Recognition of the MutT Surface by a Strand-and-Helix Minibinder

The most distinctive residue of this site is a cysteine, midway along a target strand that lies open to pairing by a binder. The target is the 8-oxo-dGTP pyrophosphatase MutT, a NUDIX-family protein from Actinomycetes; enzymes of this kind clear an oxidized nucleotide before it can be built into DNA. The binder is a minibinder of 66 residues. The structures and the binding effects below, however plausible, are computed and not measured.

Target sequence: MEANDIDWSGPQGSFKLRAAGVVSDGERVLVCAVDGIDGWFLPGGRVRFGEDSAAGLRRELWEELGVRVSVDGGPLLVAEGIRDAGGVIHQEVCFYYPVAWPERVPPEPVTGRDGNRFRWVRFDDLAGLPFLPPEILGVLTGRVGGLRHVCFDRRAPRPAERGKSPDHGGMTGRRA
Starting binder sequence: MIRVSVEEDVSPDSVRFRLAVEDDDGNRLTSVETFYDEDGKLDLEEARKYVEASLKAQKRYLEARR

Predicted complex (target, then binder):
């Protein structure tokens, strides 16, 4: 974990800026898993201060896989996520880019670093995996041109419905 | 039991879906999925197929966490 990551924590919660790749060899997409996370997700990582999200994605794929990729277009999807874990709000923005696996690099075997496990999965088989975040799966498995935007929220329904005390929170905590 | 709600808002330049998936224990996922048109190529039926896949994944996620 680099000190220059855009990964902020404070009294209000945490924030990450991430980039991830829909890394494909034409028929399959690369997914990864790590210990402690129950599910499969797209490879990528945190963006650093001083780089844009495409550059961050290229760097992460090089660091994790030793593969030099091009990211030639804009993002396919921008996702915003909010979750509550133990009373702490975690929020992120993730840019998802289409990435072609380099033709000169064999797609298998894929060996990851830092305990990451990688797996090629056909696009048609993604719905059979415990995929994270589940809210973006449909956008990734069927293609329509143009940018997509997904906001997802995994918090309790409303703060006023949580406790005994009649709190006046909105749907997402502090909607003023 | 898993309850699902879907609200669809169709505009000339986009279609937006507001999704909610909730179990009997109060665990809930909400999302807004927006598909923007590009050169008149936005296909509402294709967008609905994508949303159906997203709902399946969200139901699976809640079921695994029960």
């Amino acid at each position: 974990m680099e000190a220059n990551d855009i990964d902020w924590s404070g009294p209000q919660g945490s924030f990450k800026l991430r980039a991830a790749g829909v890394v494909s060899d034409g028929e399959r997409v690369l997914v990864c898993a790590v210990d402690g996370i129950d599910g499969w997700f797209l490879p990528g990582g945190r963006v650093r201060f001083g780089e844009d999200s495409a550059a961050g994605l290229r760097r992460e794929l090089w660091e994790e896989l030793g593969v030099r990729v091009s990211v030639d277009g804009g993002p396919l999807l921008v996702a915003e996520g909010i979750r509550d874990a133990g009373g702490v709000i975690h929020q992120e923005v993730c840019f998802y880019y289409p990435v072609a696996w380099p033709e000169r690099v064999p797609p298998e075997p894929v060996t990851g670093r830092d305990g990451n496990r990688f797996r090629w999965v056909r696009f048609d088989d993604l719905a059979g995996l415990p995929f994270l975040p589940p809210e973006i799966l449909g956008v990734l498995t069927g293609r329509v041109g143009g940018l997509r935007h997904v906001c997802f929220d995994r918090r309790a329904p409303r703060p006023a419905e949580r406790g005994k005390s009649p709190d006046h929170g909105g749907m997402t905590g502090r909607r003023a | 039991m898993i309850r699902v709600s879907v609200e669809e808002d169709v505009s000339p330049d986009s279609v937006r879906f507001r999704l909610a998936v909730e179990d009997d224990d109060g665990n809930r996922l909400t999302s807004v999925e927006t598909f923007y048109d590009e050169d008149g190529k936005l296909d509402l039926e294709e967008a609905r197929k994508y949303v159906e896949a997203s709902l399946k994944a969200q139901k699976r996620y809640l079921e695994a966490r029960r």

The cysteine is C151 of the target. In the starting model, the binder's third strand ran alongside the target strand from L147 to R155, and the backbones of T30, V32, T34 and Y36 hydrogen-bonded with those of D153, C151, H149 and L147. The binder's first helix lay across a target helix that includes P134, E135, L137 and G138. From it, Y50 packed against G138, G142 and V144, the S54 side chain hydrogen-bonded to the backbone of E135, A57 and Q58 met P134, and Y61 covered L132 and P134. Each mutant below was compared with the baseline, the best design up to that point.

1. The first edit was Q58M, in the binder helix. Predicted affinity increased, and the mutant became the baseline. Q58 had packed against the target's P134 and E135, and M58 packed against the same two residues. Methionine is nonpolar where glutamine is polar, so it probably suits the proline surface better. Elsewhere, the S54 side chain gained a hydrogen bond to the backbone of G138, while S31 lost its packing on F152.

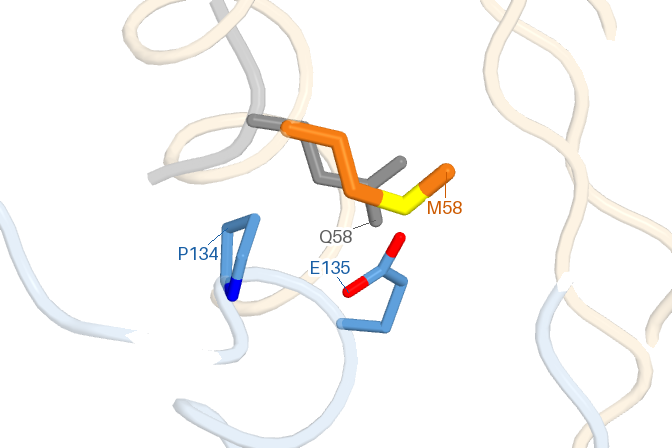
Q58M beside target residues P134 and E135, with the old side chain in gray, the new one in orange and the target in blue. These views use one predicted model apiece and draw its polar contacts as dashes; only those that persist from model to model count as bonds in the text.

2. Y36F, near the end of the binder's pairing strand, took away a single hydroxyl group. The edit was predicted to be strongly deleterious, and the baseline was kept. Y36 had joined its backbone to that of the target's L147, a bond that phenylalanine could in principle also make. Yet the mutant was not placed reliably on the target. The hydroxyl is the only thing removed, so it presumably matters, but the listed contacts give it no partner and do not explain so large a loss.

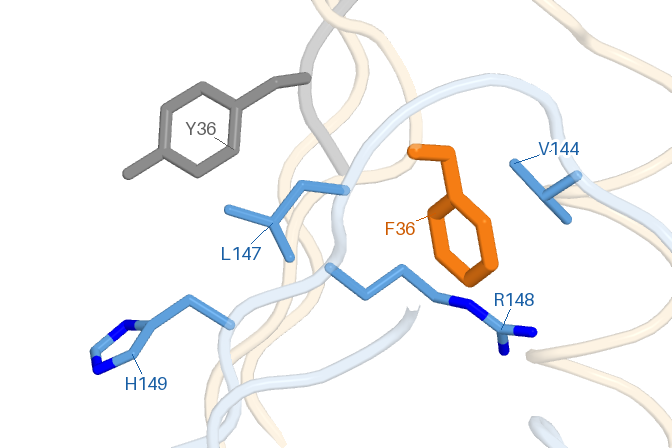
Y36F laid onto the earlier design's pose, near target residues V144, L147, R148 and H149.

3. R65N changed a residue near the end of the binder helix. It was predicted to be neutral, and the baseline did not change. The arginine had only grazed D38 and L132 of the target, and the asparagine made no lasting contact at all. A long charged side chain was exchanged for a short uncharged one at little cost, probably because the original contact was so light.

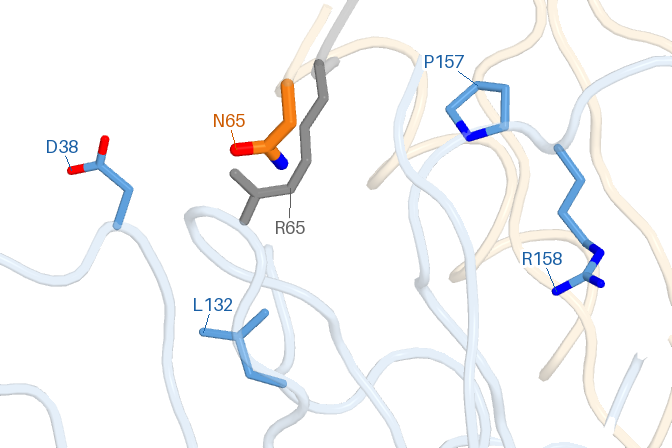
R65N near target residues D38, L132, P157 and R158.

4. Y50F again exchanged tyrosine for phenylalanine, this time on the helix. Computed binding went down sharply, and the edit was not carried forward. In the baseline, Y50 packed on the target's G138, G142 and V144, and its side chain hydrogen-bonded to the backbone of R143. F50 kept all of that packing and added R143 to it, but the hydrogen bond was gone. Losing that polar contact is the likeliest reason for the drop, since the aromatic ring still had its neighbors.

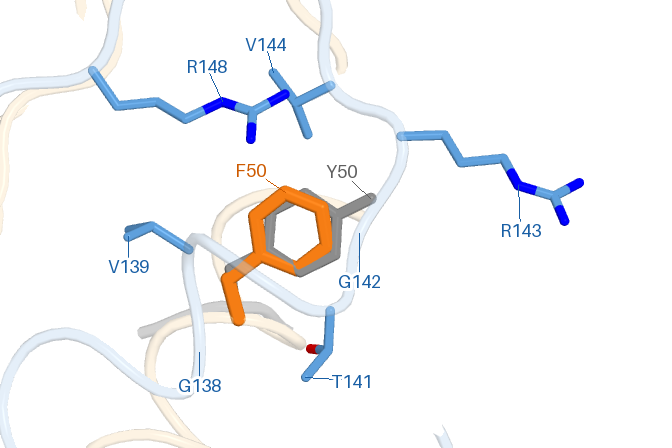
Y50F among target residues G138, V139, T141, G142, R143, V144 and R148.

5. S54I put a branched, greasy side chain in the middle of the helix. By the score this mutant was inferior to the baseline, which stayed in place. The S54 side chain had hydrogen-bonded to the backbones of E135 and G138 in the target helix; I54 could only pack against E135. Isoleucine cannot form hydrogen bonds through its side chain, which probably accounts for the loss. Around it, A57 let go of L137, while E46 began to pack on V144.

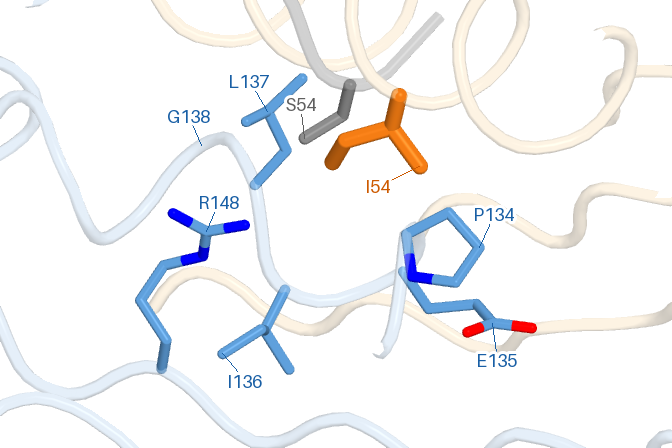
S54I against the target helix, with P134, E135, I136, L137, G138 and R148 drawn.

6. T34V/Y36R/L62M combined two strand edits with one on the helix. The mutant was expected to have greatly reduced affinity, and the baseline held. T34 and Y36 had paired through their backbones with the target's H149 and L147, whereas L62 had no steady partner. None of the three new side chains could be placed with confidence. Since the edits came together, the loss cannot be divided among them, though position 36 had already proved sensitive to a much smaller change.

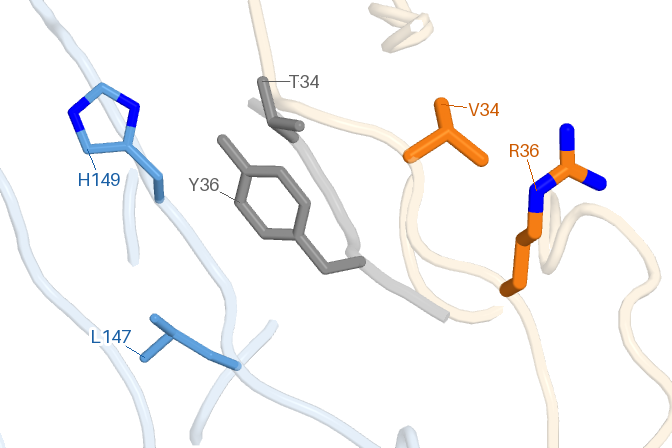
Y36R and T34V laid onto the earlier design's pose, near target residues L147 and H149.

7. G26W replaced the smallest residue with the largest, at the start of the pairing strand. The edit was predicted to be deleterious, and it was dropped. G26 had touched nothing on the target, and W26 did little more than brush A156 and P157. The T30 side chain gained a hydrogen bond to the backbone of D153, which did not make up the difference. The contacts show no clear cause; at best, they suggest that a large aromatic ring found too little surface here to be useful.

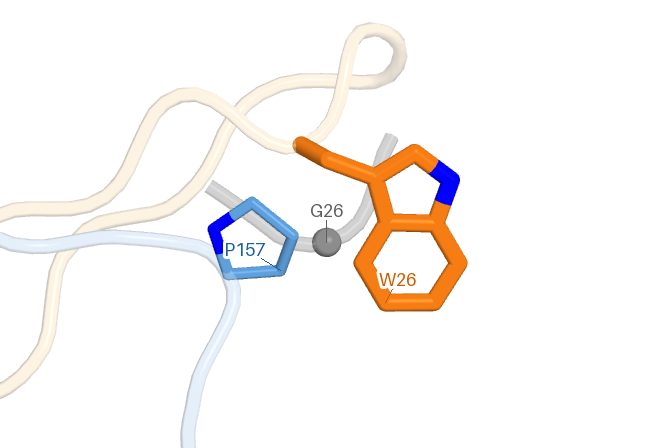
G26W near target residue P157.

8. Y36R/E38K/R60K altered the end of the strand, the loop after it and the helix. Predicted affinity decreased by a wide margin, so the baseline stood. Y36 had made its backbone bond with L147, E38 had packed on G146, and the R60 side chain had hydrogen-bonded to the backbone of A127, all on the target. The mutant gave no dependable binding pose. Arginine at position 36 now appeared in two failed combinations, but neither one isolates it.

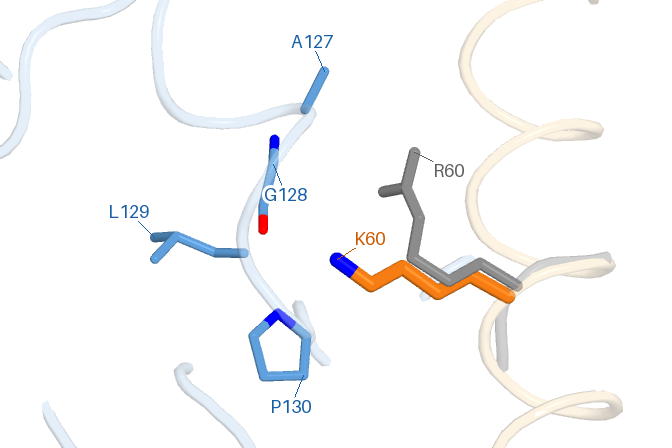
R60K laid onto the earlier design's pose, near target residues A127, G128, L129 and P130.

9. S31Q lengthened a small side chain in the pairing strand. The outcome was a steep predicted loss of affinity, and the edit went no further. S31 had packed on the target's E135, at the place where the binder strand comes close to the target helix. With Q31, the model could not settle on a convincing complex. Crowding is the probable reason, because glutamine is much bulkier than serine though both are polar and uncharged.

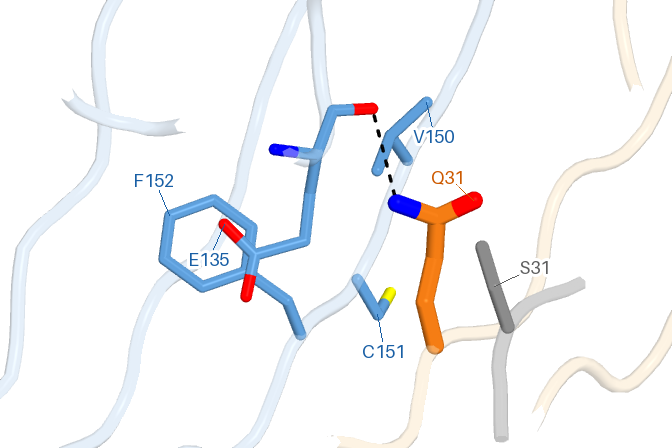
S31Q near target residues E135, V150, C151 and F152.

10. L29N/E33H/L62F placed two edits in the strand and one on the helix. The mutant was superior by the score and became the new baseline. L29 had lightly touched P134, E135, D153 and R154 of the target, while N29 packed more definitely on R154. H33 packed on V150 as E33 had, and neither L62 nor F62 held a steady contact. S31 regained its packing on F152, and Y50 moved from G142 and V144 toward V139 and R148. Polar asparagine is a reasonable neighbor for a charged arginine, but the gain belongs to the three edits jointly.

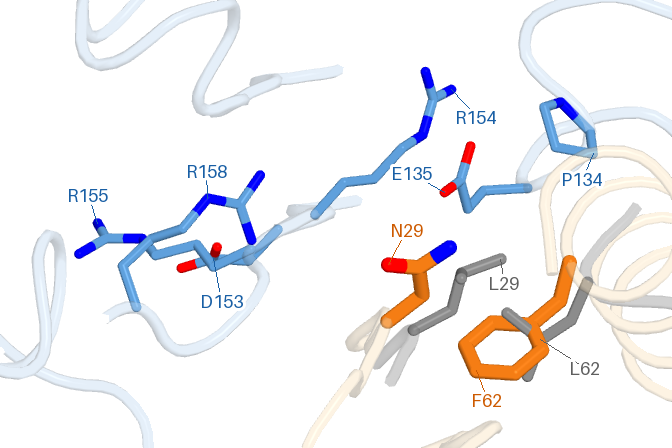
L29N and L62F near target residues P134, E135, D153, R154, R155 and R158.

11. S31A removed the serine's hydroxyl and left the side chain small. Computed binding was essentially unchanged, and the baseline kept its serine. A31 packed on the target's E135 and F152 exactly as S31 had, which suggests that small size counts for more here than polarity. Other contacts shifted: the H33 side chain hydrogen-bonded to the backbone of E135, Y50 returned to G142 and V144 and left V139 and R148, and S54 no longer packed on E135.

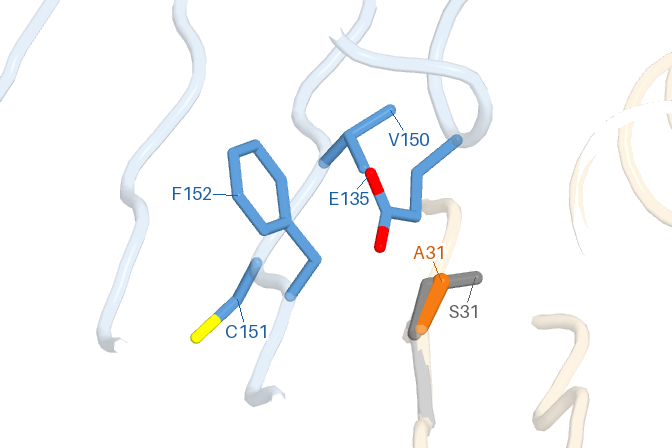
S31A near target residues E135, V150, C151 and F152.

12. R28L/S31T/V32T changed three residues of the pairing strand. The combination was expected to reduce affinity, and it was set aside. The direct contacts all survived: positions 28 and 32 kept their backbone bonds with the target's R155 and C151, and T31 still packed on E135 and F152. N29 even gained a hydrogen bond to E135, and the H33 side chain one to that residue's backbone, although N29 lost its packing on R154. The contacts do not account for the result, and no single edit can be blamed.

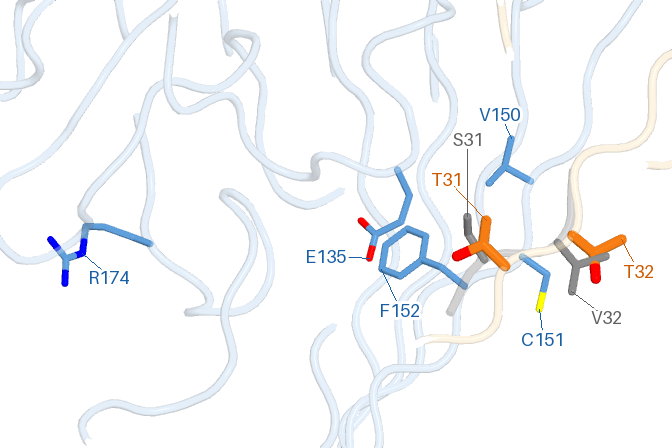
S31T and V32T near target residues E135, V150, C151, F152 and R174.

13. E38N took a negative charge out of the loop after the strand. It was predicted to be neutral, and the baseline remained as it was. E38 had packed on the target's G146, while N38 held no steady contact. Y36, nearby, picked up packing on L147. The charge at position 38 seems to have mattered little, perhaps because glycine offers it no side chain to meet.

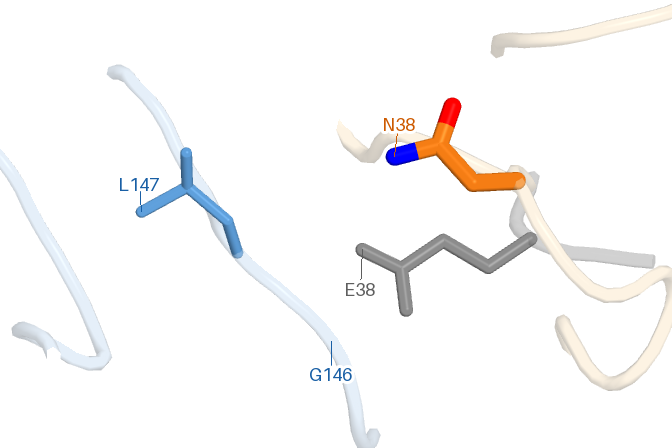
E38N near target residues G146 and L147.

14. S54H brought an aromatic ring to the serine position on the helix. The mutant was far inferior by the score, and the baseline was retained. S54 had packed on the target's E135 while its side chain hydrogen-bonded to the backbones of E135 and G138. The mutant yielded no pose worth trusting. Histidine can form hydrogen bonds, so polarity alone is evidently not enough; its greater bulk is the likelier problem.

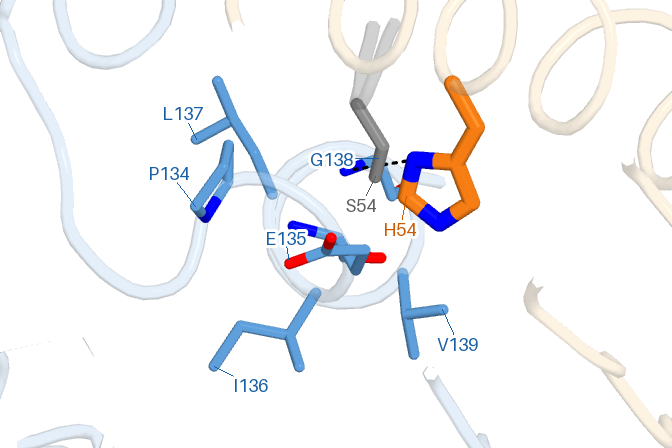
S54H near target residues P134, E135, I136, L137, G138 and V139.

15. Y50E exchanged the helix tyrosine for a shorter, negatively charged residue. This edit was predicted to be beneficial, and the mutant became the baseline. Y50 had by then been packing on G138, V139 and R148 of the target. E50 kept the first two contacts and formed a salt bridge with R148. The attraction between opposite charges probably explains the gain. Y36 also came to pack on L147 and H149.

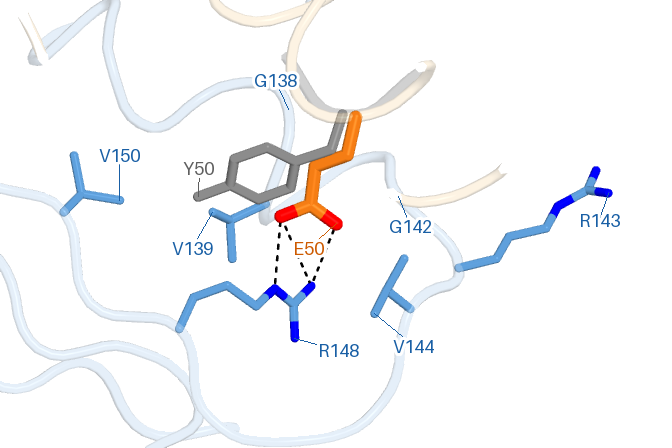
Y50E near target residues G138, V139, G142, R143, V144, R148 and V150.

16. E50K reversed the charge at that same position. Predicted affinity went down, and the edit was not adopted. K50 still packed on G138 and V139, added G142 and V144, and hydrogen-bonded through its side chain to the backbone of T141. However, the salt bridge was lost, and a positive charge now lay close to the positive R148. Repulsion between them probably outweighed the extra contacts. Y36 gave up its packing on L147 and H149 for backbone bonds with G146 and L147, and S54 lost its packing on E135.

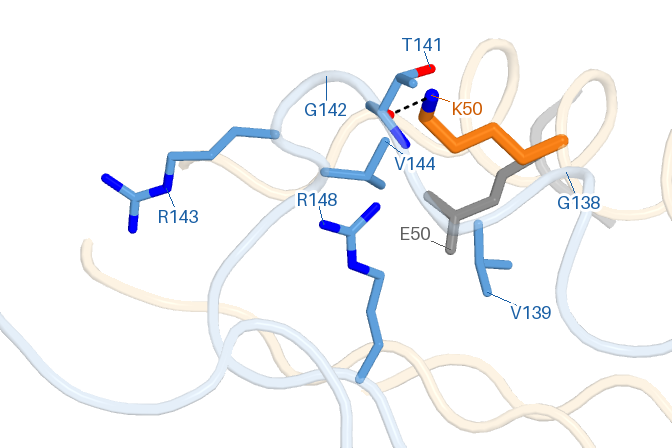
E50K near target residues G138, V139, T141, G142, R143, V144 and R148.

The best design overall was therefore the Y50E mutant, which also carried Q58M and L29N/E33H/L62F. Its predicted affinity was far above that of the starting design, and its modelled interface was confident.

Final binder sequence: MIRVSVEEDVSPDSVRFRLAVEDDDGNRNTSVHTFYDEDGKLDLEEARKEVEASLKAMKRYFEARR

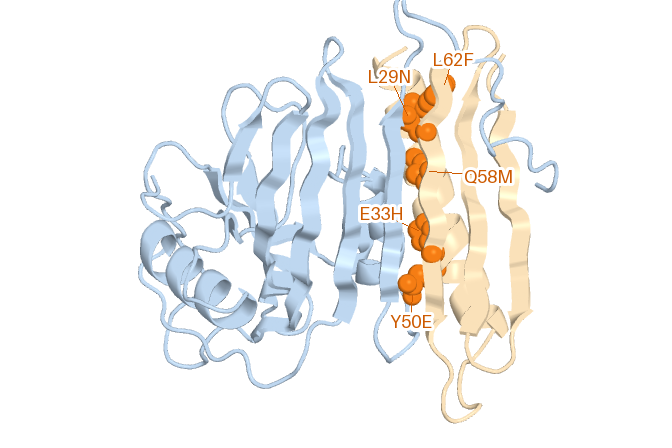
The whole final complex, with the target in pale blue, the binder in pale orange and the side chains that differ from the start as orange spheres.

What the predictions favor for this target is a strand and a helix working together. The strand, positions 28 to 36 of the binder, should pair by backbone with the target strand around C151. Within it, position 31 wants a small side chain: serine and alanine scored alike, glutamine was much worse, and threonine was tested only in a losing combination. Position 36 should stay tyrosine, since phenylalanine alone was costly and arginine appeared only in failed groups. Asparagine at 29 and histidine at 33 are reasonable choices, but their benefit was never separated from that of phenylalanine at 62.

On the helix, position 50 favors an acid that can meet R148. Tyrosine served less well, phenylalanine did poorly in its place, and lysine should be avoided beside that arginine. Position 54 calls for serine, small and able to hydrogen-bond to the target helix's backbone; isoleucine lacks the polarity, and histidine is probably too large. Position 58 favors nonpolar methionine against P134 and E135. Positions 38 and 65 tolerated asparagine, so they are freer to vary, while tryptophan at 26 is best avoided. In short, the predictions favor small residues where strand and helix crowd the target, negative charge near R148, and caution with any tyrosine whose hydroxyl may be doing unseen work.